A valine on a strand of the target, uridine kinase from the Bacteroidota/Chlorobiota group, offered a binder two things: a backbone to hydrogen-bond with and a nonpolar side chain to lean against. A 63-residue minibinder was edited against the site around it. All structures and binding changes described here were predicted by computation, not observed.

Target sequence: MAISGESGSGKSELSHALAQDLKKAGEQPKILHTDNYYRVAPSERLALRIADNFKHVGVGEYDWDLLKSNIGDFRSGRMSLMPCIDIVSGQLDRLITDFSKVDVLVVDGLYALGIKDADLCVYIDLTWRETRKNQALRGKESDDLYRLRVLEKEHEDVLAFRYRADLIIDHDYLVHEAPDPDDAAAEGDYAGF

Starting binder: MSRRELFRKSFRKFTKGGEAISIEDFLEFILIAVKAKNLKTFSVLLDEFLKAREKGEPFYFLR

The two are predicted to dock like this:
Amino acid sequence: MAISGESGSGKSELSHALAQDLKKAGEQPKILHTDNYYRVAPSERLALRIADNFKHVGVGEYDWDLLKSNIGDFRSGRMSLMPCIDIVSGQLDRLITDFSKVDVLVVDGLYALGIKDADLCVYIDLTWRETRKNQALRGKESDDLYRLRVLEKEHEDVLAFRYRADLIIDHDYLVHEAPDPDDAAAEGDYAGF
Amino acid sequence: MSRRELFRKSFRKFTKGGEAISIEDFLEFILIAVKAKNLKTFSVLLDEFLKAREKGEPFYFLR
């Protein structure tokens, strides 16, 4: 199962709620946080983004080969070395996961719908602009402006995966079926121009 | 029928034709799918769940 949405859309809250319900019911869920699959560690990421004028912010920042390898380990029930970011050091560590003991993998992240072989794709249809009112940031500082540039670039790449959704969570936090691609193509309902 | 197509069809059945549902009801739908362990059992378990819900009876996932 894959869950995508923009920053602040509630994907982590949804993934956590699902995992808690599955655990209560005696299942063995695991959440794969795609934030751990960036090629560049969090401590260095902003500086590199500034250096290239945010040109490469987006889906290309993931280590897709590692992500696909770890998902392959889940599907085969193998032991896997998964990336984990140590909050204290900011360093990228590795954790051993025994996927033979996991019956549900929840792939959670901005570009999670980029996974080609997910059994179910869920998209949270809330933009960072719509959720921004809950943000505490009131900066005239350059870091706030850099964050806004990142959010705009991420929005573009997250939205590009929306067509892969099976289910959409709307602005009222209700879950509905996404448009069938064949039905949308037959009706010509591409992109609202 | 692909696995994704079966999940969409099952969602339509769970929602009685694709009406929007709450997050809580969606989490229930996913739990039924996970408890079923396979696609054949999912259809049967979903039907049993929906029958119990129409009667207002609790549904137990123990097998």
């Amino acid at each position: 199962m894959a869950i995508s949405g923009e920053s602040g859309s509630g994907k982590s809250e949804l993934s956590h709620a699902l995992a808690q319900d599955l655990k209560k019911a005696g299942e063995q869920p695991k959440i794969l946080h795609t934030d751990n699959y960036y090629r560049v560690a969090p401590s260095e990421r902003l500086a590199l983004r500034i250096a290239d004028n945010f040109k490469h912010v987006g889906v290309g920042e993931y280590d897709w080969d590692l992500l696909k390898s770890n998902i392959g380990d889940f599907r085969s029930g193998r032991m896997s070395l998964m990336p984990c970011i140590d909050i204290v050091s900011g360093q990228l560590d590795r954790l051993i996961t025994d996927f033979s003991k996991v019956d549900v993998l929840v792939v959670d992240g901005l570009y999670a719908l980029g996974i080609k072989d997910a059994d179910l794709c869920v998209y949270i249809d809330l933009t960072w602009r719509e959720t921004r009112k809950n943000q505490a940031l009131r900066g005239k500082e350059s870091d706030d402006l850099y964050r806004l540039r990142v959010l705009e670039k991420e929005h573009e790449d997250v939205l590009a995966f929306r067509y892969r959704a099976d289910l959409i969570i709307d602005h009222d936090y209700l879950v509905h079926e996404a448009p069938d691609p064949d039905d949308a193509a037959a009706e010509g309902d591409y992109a609202g121009f | 029928m692909s696995r994704r197509e079966l999940f969409r069809k099952s969602f339509r059945k769970f929602t009685k034709g694709g009406e929007a549902i709450s997050i809580e009801d969606f989490l229930e739908f996913i739990l039924i799918a996970v408890k079923a362990k396979n696609l054949k059992t999912f259809s049967v378990l979903l039907d049993e769940f929906l029958k119990a819900r129409e009667k207002g009876e609790p549904f137990y996932f123990l097998r």

The binder's first helix set arginines against target Asp119, Asp166 and Glu177. The following loop paired with that valine, target Val175, and the second helix covered a nonpolar patch including target Leu14, Leu18 and Leu22. Each design was made from the running best, initially this binder, and compared with it.

With Arg4 to Asn, Arg12 to Asp and Ile23 to Arg, the binder was predicted to hold the target far less firmly. Asn4 hydrogen-bonded to target Asp166 but lacked the old salt bridge, Asp12 faced target Glu177 with a like charge, and Arg23 lost target Ile169. Poorer charge pairing probably contributed.

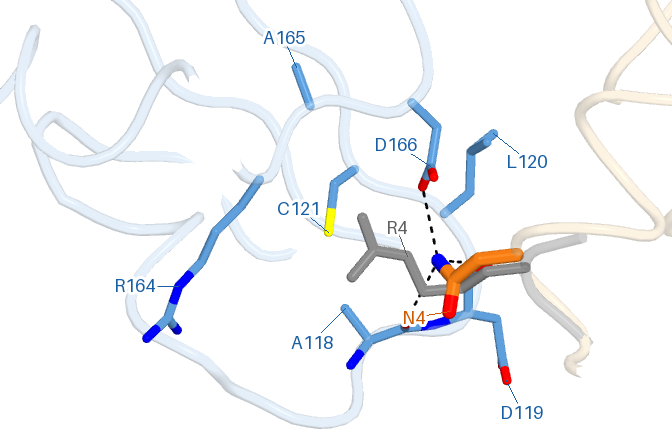
Arg4 to Asn, old side chain gray and new orange, with target residues including Asp119, Arg164 and Asp166 in blue. The close-ups each come from a single predicted structure, whose polar contacts are dashed; only those that persist from model to model count as bonds in the text.

After Ile21 to Val, Leu45 to Met and Tyr60 to Ser, the binder was expected to bind about as before, and the edits were not kept. Position 21 still bonded to target Val175 through its backbone, which either residue could supply. The other two positions had no lasting target contact.

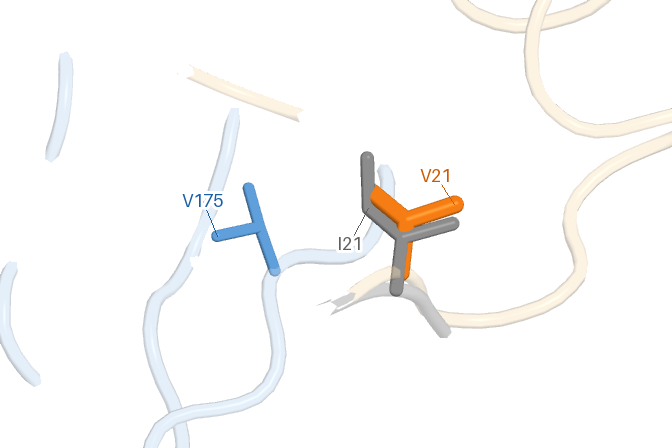
Ile21 to Val beside target Val175.

For Arg3 to Asp, Phe7 to Ser and Arg8 to Asp, the computed effect on binding was strongly unfavorable. The arginines had formed salt bridges with target Asp119 and Glu177, and Phe7 had rested on the former. No reliable complex emerged, so repulsion between acids was only a plausible explanation.

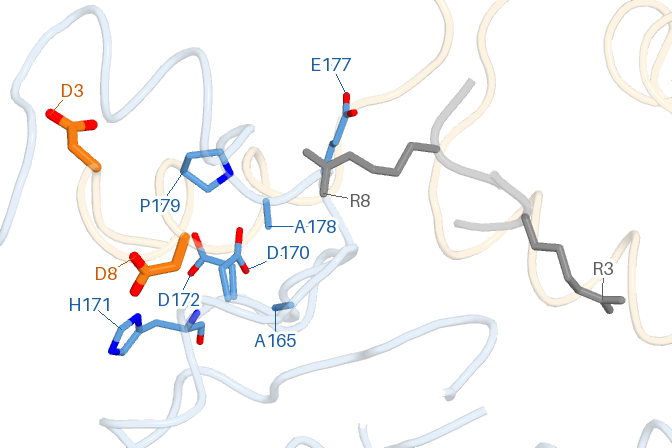
Arg8 to Asp and Arg3 to Asp, overlaid on the earlier pose, with target residues including Asp170, Asp172 and Glu177.

It seemed that Arg4 to Glu and Leu31 to Phe left predicted affinity much lower. Glu4 put a negative charge beside target Asp166 in place of a salt bridge and lost the hydrogen bond to target Arg164's backbone. Phe31 touched target Ala25 as leucine had, making the charge reversal the likelier cause.

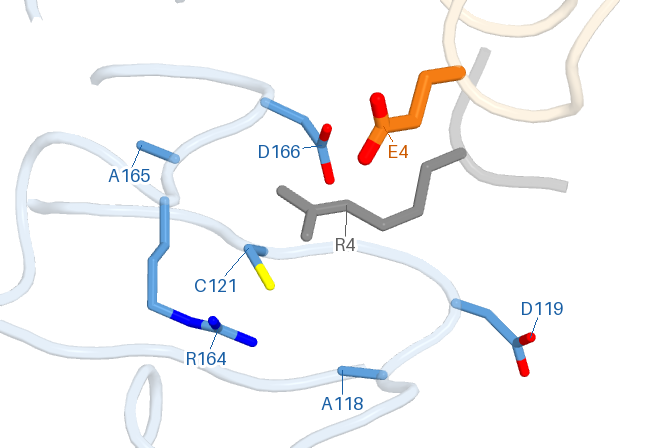
Arg4 to Glu with target Asp119, Arg164 and Asp166.

Modeled next were Phe11 to Leu and Ile21 to Tyr, which appeared to impair binding severely. The Phe11 ring had spanned target Leu167, Val175, His176 and Glu177, whereas leucine reached only the first. Tyr21 kept its backbone bond, suggesting that the lost ring mattered more.

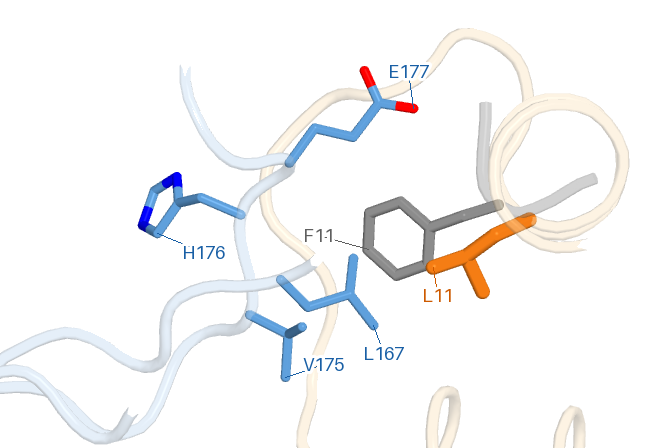
Phe11 to Leu with target Leu167, Val175, His176 and Glu177.

With Arg3 to Asn, Phe11 to Arg and Lys37 to His, the modeled binder held the target far less firmly. It could not be placed with confidence. The edits removed the charged partners of target Asp119, Glu27 and Asp103, and arginine presumably suited the ring's partly nonpolar seat poorly.

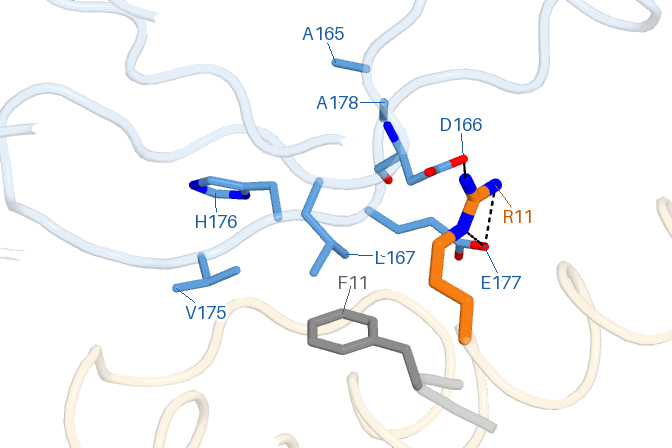
Phe11 to Arg with target Leu167, Val175 and Glu177.

After Ile21 to Val and Glu28 to Asp, the binder was predicted to bind tighter, and this design became the running best. Val21 kept the backbone bond to target Val175, while position 28 made no steady contact before or after. The contacts did not explain the gain.

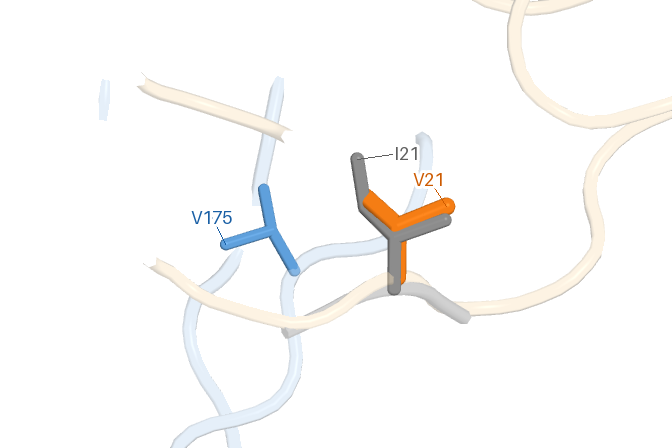
Ile21 to Val next to target Val175.

For Ile23 to Thr, Leu27 to Ser and Leu31 to Val, the computed effect on binding was favorable, and all three joined the running best. Thr23 kept target Tyr173 but released Leu14 and Ile169. Ser27 traded packing against target Ala17 and Leu18 for a hydrogen bond to target Asp21, and Val31 added target Asp21 and Leu22. Smaller side chains may have let the helix settle closer, since binder Phe26 and Ile30 newly reached target Leu18 and Leu22, respectively.

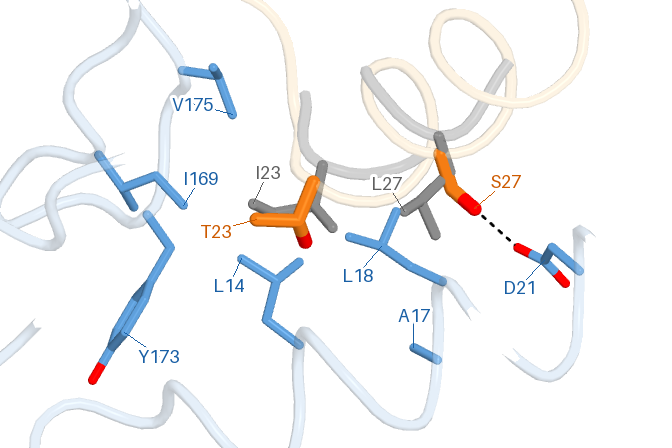
Ile23 to Thr and Leu27 to Ser with target Leu14, Leu18, Asp21 and Tyr173.

Arg3 to Ala, Ser10 to Gln and Phe26 to Leu seemed to leave predicted affinity lower. Phe26 had touched target Leu14, Leu18, Leu167 and Val175, but leucine retained only the last, probably leaving the patch underfilled. Ala3 merely grazed target Asp119, and position 10 stayed without a stable partner.

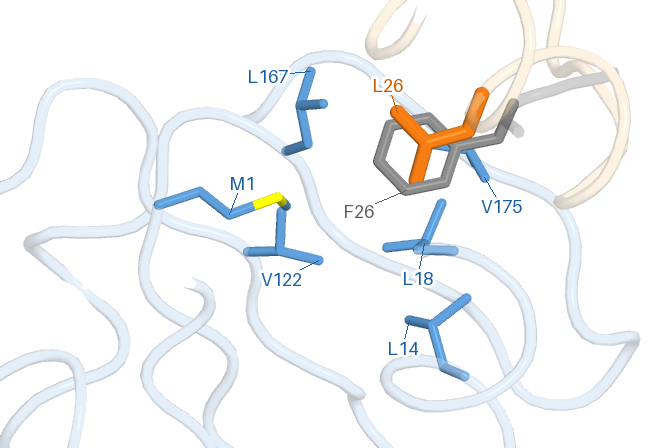
Phe26 to Leu with target Leu14, Leu18, Leu167 and Val175.

The next design modeled Arg3 to Ala, Phe7 to Tyr and Thr41 to Asp, and binding appeared essentially unaffected, so the running best stood. Ala3 still met target Asp119, Tyr7 preserved the ring's contacts with target Asp119 and Leu120, and position 41 remained off the interface. Arg3 thus looked dispensable, pointing to Phe26 to Leu in the previous loss.

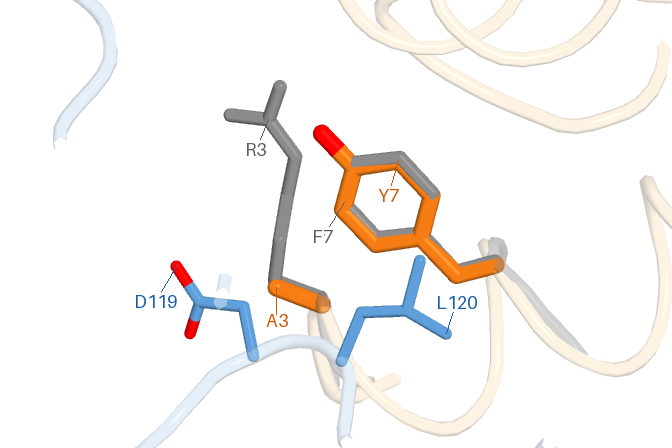
Phe7 to Tyr and Arg3 to Ala with target Asp119 and Leu120.

With Phe11 to Arg, Ser22 to Met and Ser27 to Met, the binder was computed to hold the target much less firmly. No trustworthy arrangement resulted. Likely liabilities were a charge where the ring had met target Leu167 and Val175, and loss of the hydroxyl that had bonded to target Asp21.

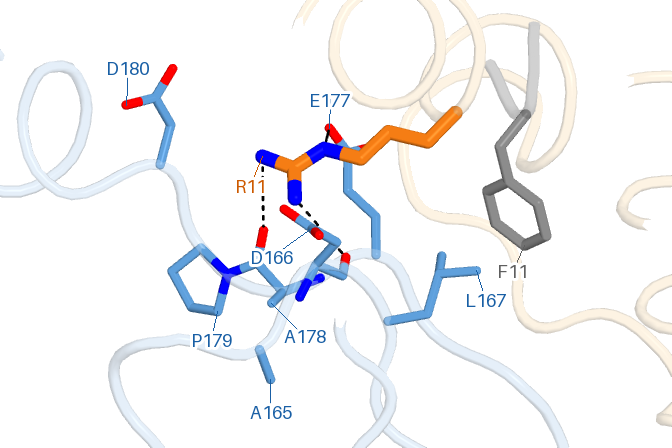
Phe11 to Arg with target Asp166, Leu167 and Glu177.

After Phe26 to Tyr and Lys35 to Arg, the binder was expected to bind far more loosely. Its placement was uncertain. Arginine retained the charge that had paired with target Glu27, so the likelier problem was tyrosine's hydroxyl, a group costly to bury among the target's leucines.

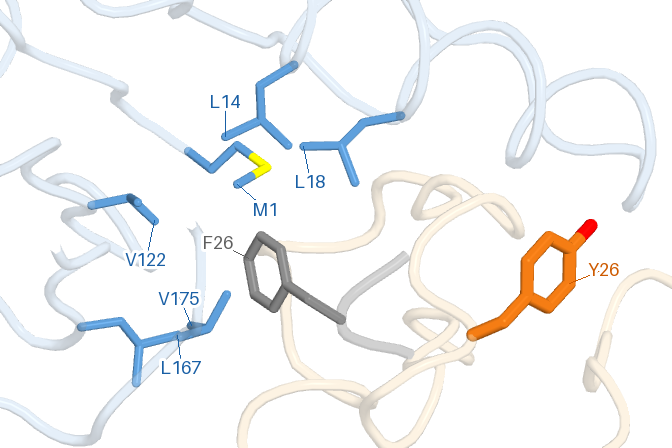
Phe26 to Tyr, overlaid on the earlier pose, with target Leu14, Leu18, Leu167 and Val175.

For Phe7 to Tyr and Ala33 to Gly, the predicted effect on binding was strongly unfavorable. There was no dependable complex to inspect, but Tyr7 had earlier been tolerated against target Asp119 and Leu120. Although Ala33 had no steady target contact, flexible glycine may have destabilized the binder's second helix.

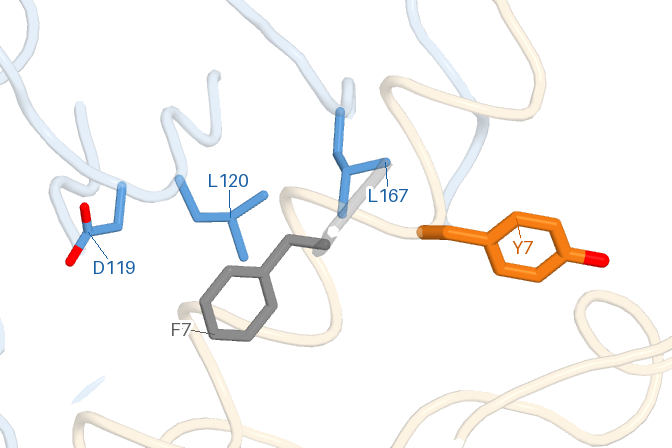
Phe7 to Tyr, overlaid on the earlier pose, with target Asp119, Leu120 and Leu167.

It seemed that Arg4 to Lys, Thr23 to His and Ile30 to Phe left computed affinity much lower. Lys4 kept the salt bridge to target Asp166 but lost target Asp119 and the bond to Arg164's backbone. His23 still touched target Tyr173, while Phe30 exchanged target Leu18 for Leu120. Either lysine's more limited hydrogen bonding or the added bulk could have been responsible.

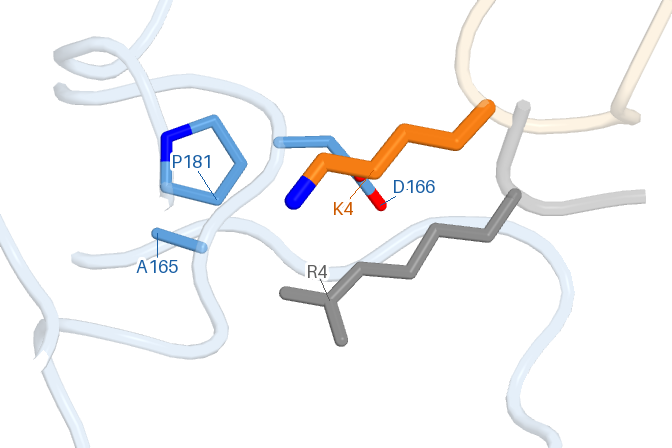
Arg4 to Lys, the old binder overlaid on the new pose, with target Ala165, Asp166 and Pro181.

Modeled in this case were Ala20 to Pro and Ala33 to Gly, which appeared to impair binding greatly. The bound structure was unresolved. Proline may have distorted the loop where Ala20 had met target Leu174 and His176, though the recurrence of Gly33 strengthened suspicion of a weakened helix.

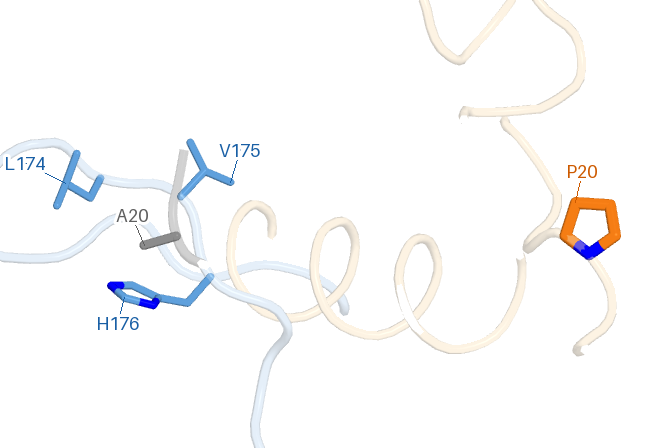
Ala20 to Pro, overlaid on the earlier pose, with target Leu174, Val175 and His176.

With Val21 to Ile, Ser27 to Leu and Asp28 to Glu, all reversions, the binder was predicted to hold the target far less firmly. Leu27 regained target Ala17 and Leu18 but gave up the bond to target Asp21. Binder Phe26 lost target Leu18, and binder Ile30 lost target Met1 and Leu22, as though leucine propped the helix away.

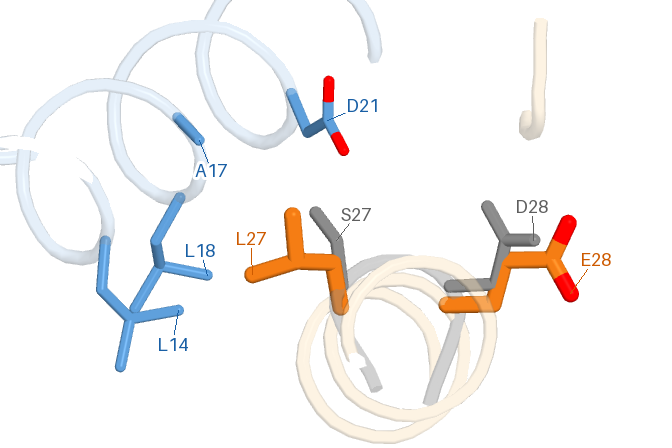
Ser27 to Leu and Asp28 to Glu with target Ala17, Leu18 and Asp21.

After Ser2 to Leu and Ser27 to Lys, the binder was expected to bind much more loosely. Position 2 had no lasting contact either way. Lys27 formed a salt bridge with target Asp21, yet binder Phe26 and Ile30 lost the same packing as with Leu27. Small size apparently mattered more here than complementary charge.

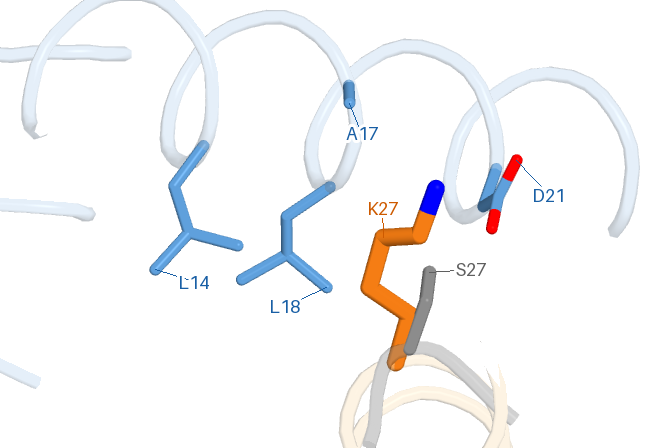
Ser27 to Lys with target Ala17, Leu18 and Asp21.

The best design overall, predicted to bind better than the start and with a confidently modeled interface, carried Ile21 to Val, Ile23 to Thr, Leu27 to Ser, Glu28 to Asp and Leu31 to Val.

Final binder: MSRRELFRKSFRKFTKGGEAVSTEDFSDFIVIAVKAKNLKTFSVLLDEFLKAREKGEPFYFLR

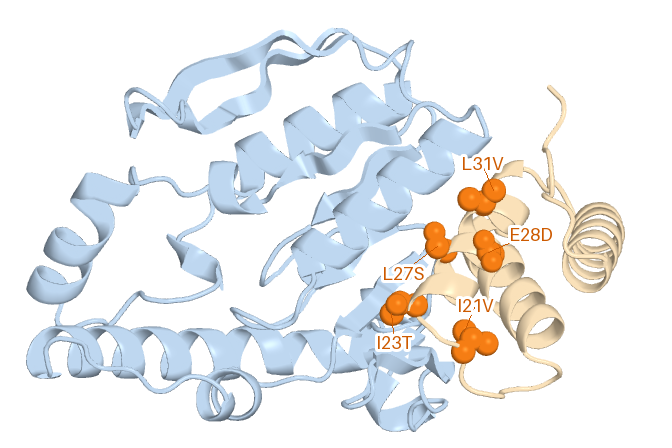
The final complex, target pale blue and binder pale orange, with side chains that differ from the start as orange spheres.

Because edits came in groups, the preferences of single positions remained inferences. On the binder's first helix, the predictions favored arginines at 4, 8 and 12 facing target Asp166 and Glu177, with aromatic rings at 7 and 11. In the loop, they favored Val21 pairing its backbone with target Val175. On the second helix, they favored Phe26 and Ile30 against the target's leucines, flanked by compact residues at 23, 27 and 31, with Ser27 bonding to target Asp21. They disfavored acids facing the target's acids, a smaller or more polar replacement for Phe11 or Phe26, long side chains at 27, and glycine within the second helix.